# Mutating a minibinder against a Bradyrhizobium protein

How should a binder cover a greasy surface that has charged groups along its edges? Burying nonpolar side chains is generally favorable, but taking water away from a charge is costly unless a polar partner replaces it. This site, on a twin-arginine translocation signal domain-containing protein from Bradyrhizobium, posed that problem with helices rich in leucine, valine and alanine beside arginines and an acidic loop.

Target sequence: MSNAVTPGATVTLAQNLIDSPTTKPSRRAFLSAAVFAAAGTALSAGDGVAVEGKPDPIFAVIERHRAAYAAYDATLGEDELEERIPFELRQSSFFDAQRGDPHWRVPTDHPDWIAHIEESARAQCEEEEAATELVSTEGLTPAGAVALLAYARDREDRGDQWPNFEEGSWLYLMLCRAVEALAVSA

Starting minibinder, 63 residues: MKKKELSKEELKKKVEELREEAEELMKTYKELYYEEGGKDQSKEKLIEFIEKLEEELIKAMKK

Structure prediction before any mutation:
Amino acid sequence: MSNAVTPGATVTLAQNLIDSPTTKPSRRAFLSAAVFAAAGTALSAGDGVAVEGKPDPIFAVIERHRAAYAAYDATLGEDELEERIPFELRQSSFFDAQRGDPHWRVPTDHPDWIAHIEESARAQCEEEEAATELVSTEGLTPAGAVALLAYARDREDRGDQWPNFEEGSWLYLMLCRAVEALAVSA
Amino acid sequence: MKKKELSKEELKKKVEELREEAEELMKTYKELYYEEGGKDQSKEKLIEFIEKLEEELIKAMKK
């Protein structure tokens, strides 16, 4: 990773969240490619025990992610903090906090900045977990698959970013879940 | 018209074709990502495919 902030040339992909280039922590999570959990890490979270009425858990998973994203989005308005807090007291790192690096906190920072970074990192991690659950939920009913597709489309229309840098991976897996739902509805 | 139900094998083939189409769509999405106008073009194709899937799923719900 270089410090080169591409001067906005062709970085239109994440344009909505990059209009604040100053000290704002990048939403870009570090990518451990394996963290995308499609490979058996936390994928067994599916609660297949609903034998019974076969309620489709995807509806609750969608609402969990919607709430998690809203909570994270609420932490992104840093303008007031940046007006109040001198740059030298805003050195604690969102990126390090997000990945659990215990050195993320600079003890001499303004306490409001430290609290902000801590909450933003917590909220982003919850949003990432909820997004992982979206693509890990198997056995969608046709109605659940329609709901998932509508949710994904709505987010794309608004330009909302998914947790990783390459949003296509999330979309591809959601499309696959919907195709699978069609297969079993036969 | 009385729609002939697809056999299990015919449905599996249709699903595999849709999966391959989704894979090609996402590959194209990544390739066009940095091109002028490519993001908008890719989104349009993505939405078209999503609508196609929604229609098929809705048909499945009616059965």

All structures and binding outcomes here were computed, and none was checked by experiment. Each variant was made from, and compared with, the best design at that point, called the parent sequence.

## V15Y and K39V

The predicted affinity conferred by V15Y and K39V roughly equaled that of the parent sequence. In the binder's first helix, V15 had rested against target V179 and A183. The larger tyrosine kept only A183, while binder I50 gained target L175, possibly in compensation. Position 39, in the second helix, had no lasting contact before or after. Neither mutation was kept.

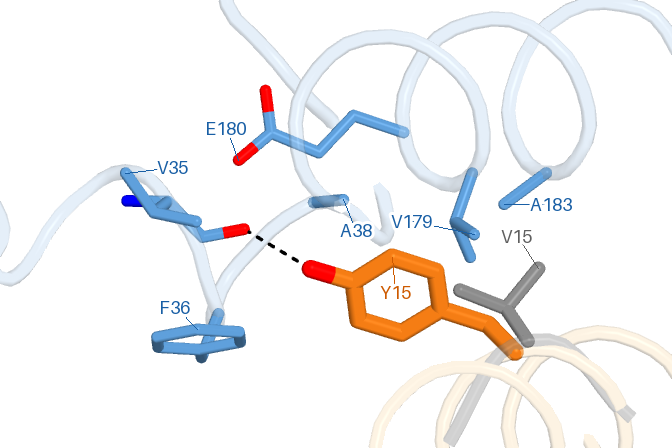
V15Y near target V179, E180 and A183, with the old binder laid onto the new pose, the old side chain gray, the new one orange and target residues blue. These views use one predicted model apiece and draw its polar contacts as dashes; some don't hold up in repeat predictions, and the text doesn't count them.

## Y34A

What Y34A did to predicted binding was weaken it. This first-helix tyrosine had only grazed target F165, and alanine made no steady contact. So faint an interaction did not readily explain the loss. The parent sequence stayed.

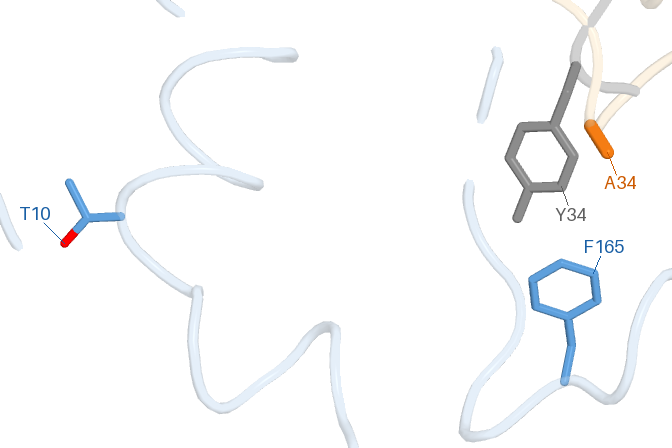
Y34A with target T10 and F165.

## L11V and Y29F

The call for L11V with Y29F was that modeled binding was down. Both lay in the first helix, where valine preserved L11's contact with target A186. Binder Y29 had brushed target E156 and G168, whereas phenylalanine, lacking the hydroxyl, found no steady partner. The binder also shifted on the target. Neither mutation could be blamed alone, and both were dropped.

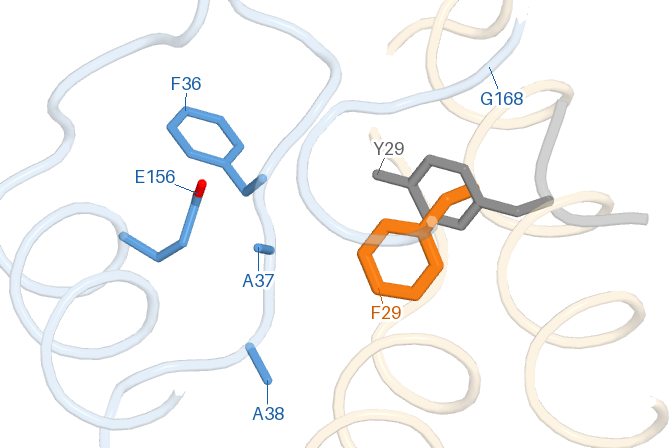
Y29F with target residues including E156 and G168.

## I47P and F49L

Predicted binding of the target after I47P and F49L deteriorated sharply. From the second helix, I47 had leaned on target R153 and F49 on target L175, but the variant could not be placed reliably. Proline lacks the backbone hydrogen that bonds a helix together, so distortion was a plausible cause, though losing the aromatic ring may also have mattered. The pair was discarded.

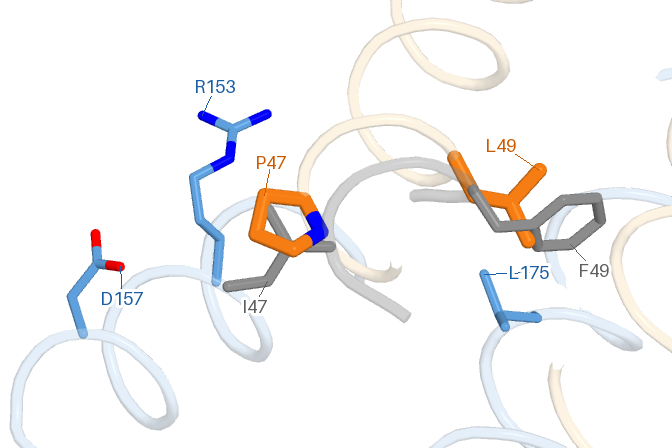
I47P and F49L with target R153, D157 and L175.

## L25Q and L53I

The computed affinity conferred by L25Q and L53I trailed that of the parent sequence. First-helix L25 had skimmed target L175, which the polar glutamine did not hold. In the second helix, I53 retained target L149 but exchanged V179 for A178. Binder L46 and I50 picked up contacts, yet the rearranged nonpolar surface apparently fitted less well. Both leucines stayed.

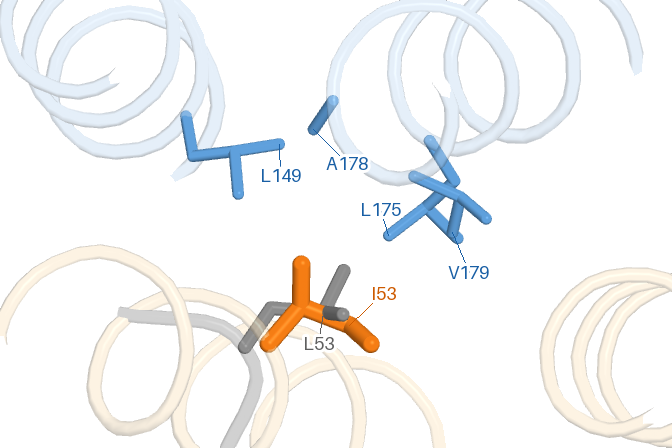
L53I among target L149, L175, A178 and V179.

## E54T and L57T

What E54T and L57T did to modeled binding was weaken it greatly. In the second helix, E54 had touched target L149 and formed a salt bridge with R153, while L57 had nestled among target P142, A145, V146, A181 and L182. No dependable binding arrangement emerged for the variant. Threonine, being short, uncharged and less suited to helices, probably replaced neither role well. The parent sequence stood.

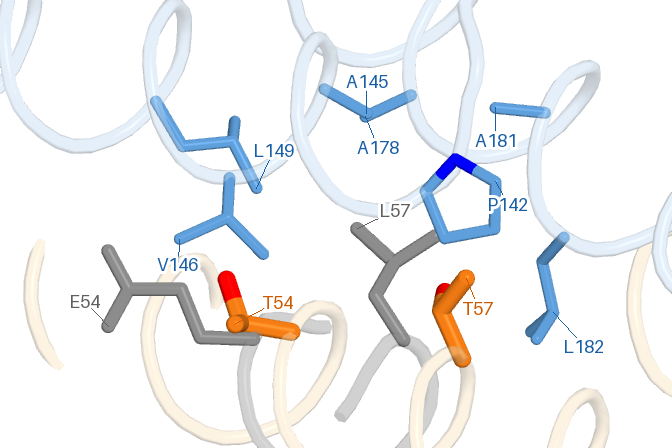
E54T and L57T, laid onto the earlier design's pose, with target residues including P142, V146, L149 and L182.

## K13E and I47F

For K13E with I47F, the prediction was that binding was up. First-helix position 13 had no steady contact with either charge. In the second helix, I47 had reached only target R153, whereas phenylalanine spread across R153, E156 and D157. Charged side chains have carbon stems on which a ring can rest, making this the likelier explanation, although it was not isolated. Both mutations entered the parent sequence.

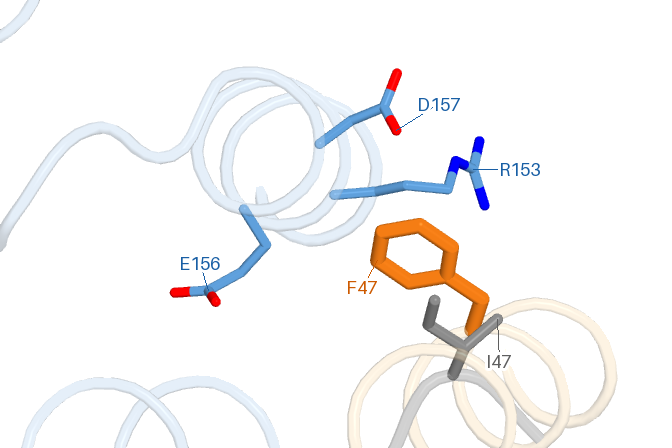
I47F beside target R153, E156 and D157.

## Y34S and E56L

Computed binding after Y34S and E56L remained comparable. Serine gave up the marginal touch that binder Y34 now made on target E167. In the second helix, leucine lay against target L182 just as glutamate had, suggesting that extra hydrophobicity offered little there. Neither was carried forward.

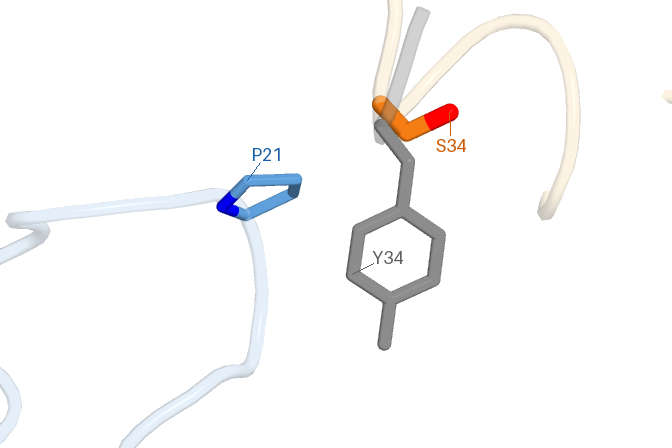
Y34S with target P21, the old binder laid onto the new pose.

## E23S

The expected affinity conferred by E23S about matched that of the parent sequence. Serine maintained this first-helix position's contact with target Y172, so the negative charge seemed dispensable. Binder V15 gained target V179 and binder L46 gained target E156, without evident benefit. The mutation was set aside.

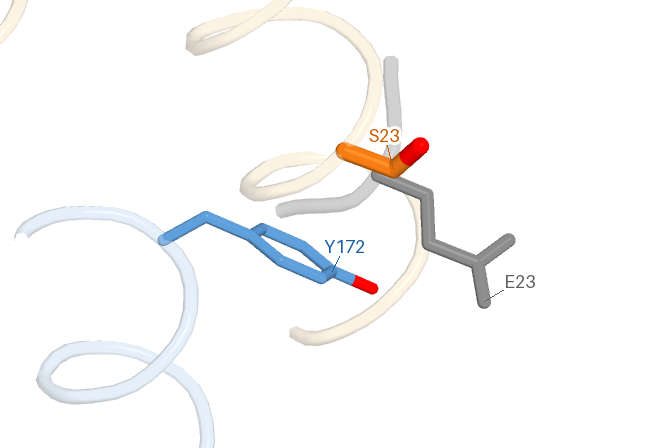
E23S beside target Y172.

## A60S and M61F

What A60S and M61F did to predicted binding was leave it essentially as it was. Near the end of the second helix, serine traded alanine's packing against target P142 for glancing contacts with P142, L182 and S185. Phenylalanine covered target P142 and A143, as methionine had. Binder L46 gained target E156, while binder K43 lost its hydrogen bond to that residue's backbone. These changes may have canceled out, and the parent sequence was retained.

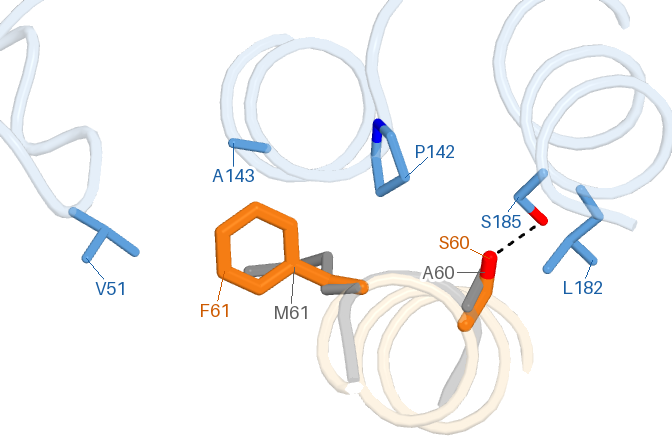
A60S and M61F near target P142, A143, L182 and S185, the old binder laid onto the new pose.

## L57F and M61I

The call for L57F with M61I was that computed binding was down. Phenylalanine kept all of L57's target neighbors and added A178. A helical turn away, isoleucine lost target A143, and binder A60 came off target P142. The ring may have crowded this end of the helix, or isoleucine may have lacked methionine's reach. Neither was adopted.

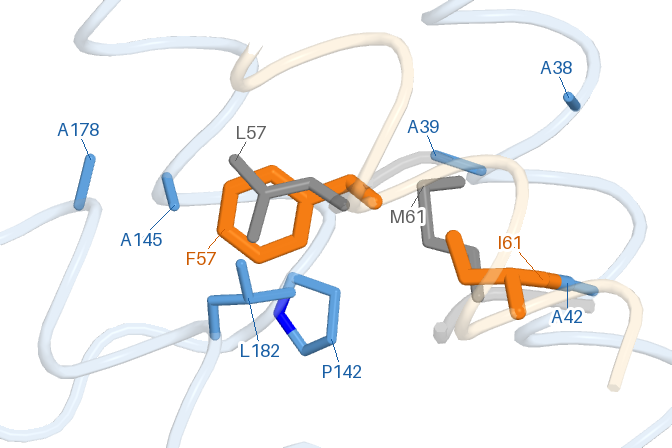
L57F and M61I near target P142, A145, A178 and L182, the old binder laid onto the new pose.

## I50W and I58V

Modeled binding after I50W and I58V deteriorated. Second-helix I50 had rested on target L149. Tryptophan kept that contact, hydrogen-bonded to its backbone and reached A152, L171 and L175, while binder position 58 still only grazed target V146. Elsewhere, binder K43 gained a salt bridge with target E156, but binder Y29 exchanged target L171 for G168 and binder F47 lost target D157. The bulky indole perhaps made its contacts at its neighbors' expense. Both isoleucines stayed.

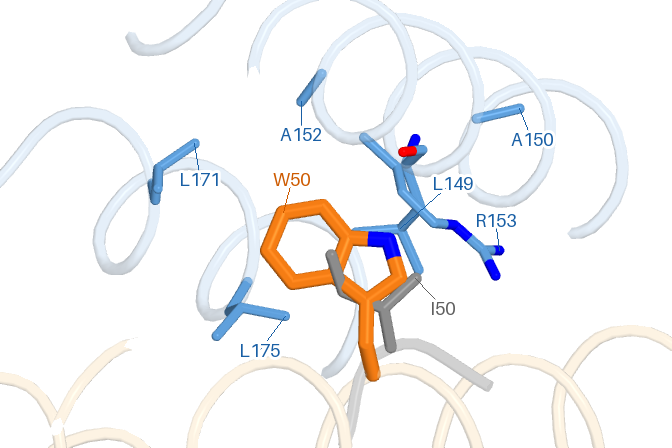
I50W among target L149, A152, R153, L171 and L175.

## E23K and Y34A

The predicted affinity conferred by E23K and Y34A exceeded that of the parent sequence. Lysine lay against target Y172 as glutamate had, and alanine gave up a faint touch on target E167. Binder V15 and L46 gained the same contacts as with E23S, which had brought no benefit, so contacts alone did not explain the result. A positive charge may have suited the target's acidic loop. Y34A alone had been unfavorable, but in an earlier parent sequence, so its share here was unknown. Both mutations were carried forward.

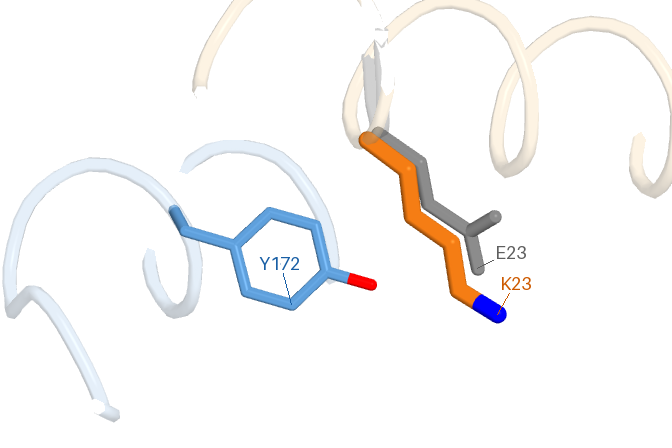
E23K beside target Y172.

## Y29M

What Y29M did to computed binding was strengthen it. In this parent sequence, Y29 had hydrogen-bonded to target E156 and touched L171. Methionine gave up the bond, kept L171 and reached F165 in the target's loop. Binder M26 and K30 also closed onto F165, and binder K23 left target Y172 for a salt bridge with E167. A flexible nonpolar side chain apparently let the first helix settle against the loop. Y29M joined the parent sequence.

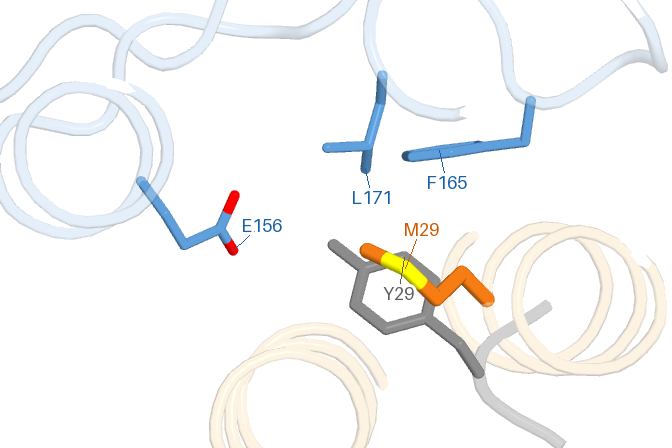
Y29M with target E156, F165 and L171.

## R19S and F49V

For R19S with F49V, the prediction was that binding was far down. First-helix R19 had lain against target C176 and formed a salt bridge with E180, despite the nearby positive charge of target R177. Serine scarcely reached target V179. In the second helix, valine lost F49's hold on target L175, and binder L11, V15 and A22 also shed contacts. Shortening side chains on both helices probably loosened the interface, and neither mutation was kept.

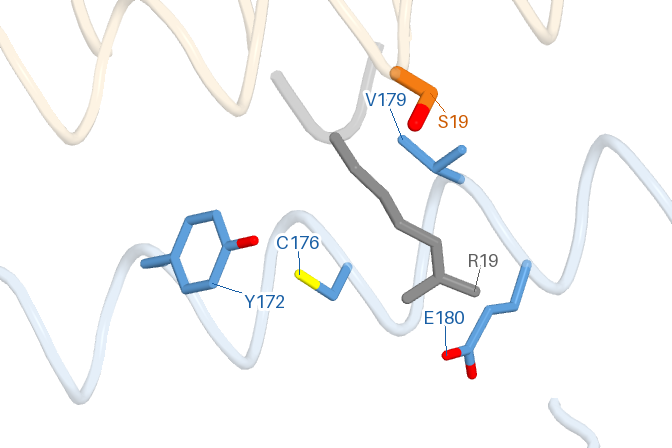
R19S with target Y172, C176, V179 and E180.

## The final design

The best design carried K13E, E23K, Y29M, Y34A and I47F. It was predicted to bind far better than the start, with a confidently modeled interface.

Final sequence: MKKKELSKEELKEKVEELREEAKELMKTMKELYAEEGGKDQSKEKLFEFIEKLEEELIKAMKK

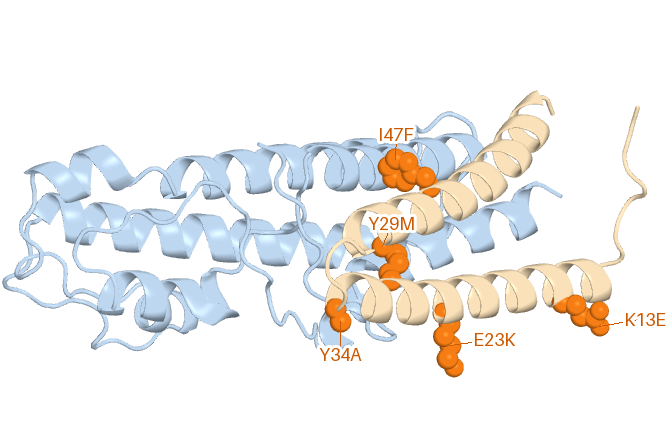
The final complex, with the target pale blue, the binder pale orange and side chains that differ from the start as orange spheres.

## What this target wants from a binder

The predictions favored a nonpolar center, with binder I50 and L53 against target L149, binder F49 against target L175, and binder L57 between target P142 and L182. Around it, they favored a flexible methionine at binder position 29 against target F165 and L171, and the design with an aromatic ring at 47 across target R153, E156 and D157.

At the edges, the preferred model paired opposite charges: binder R19, K23, K30, K43 and E54 met target E180, E167, E166, D157 and R153, respectively. Binder positions 56 and 60 appeared more tolerant of change.

The predictions disfavored variants with proline in the second helix, shortened side chains at 19 and 49 or at 54 and 57, or bulky rings at 50 or 57. Each warning came from paired mutations, so individual blame remained uncertain. The ring variants also showed that a side chain could gain contacts while predicted binding fell.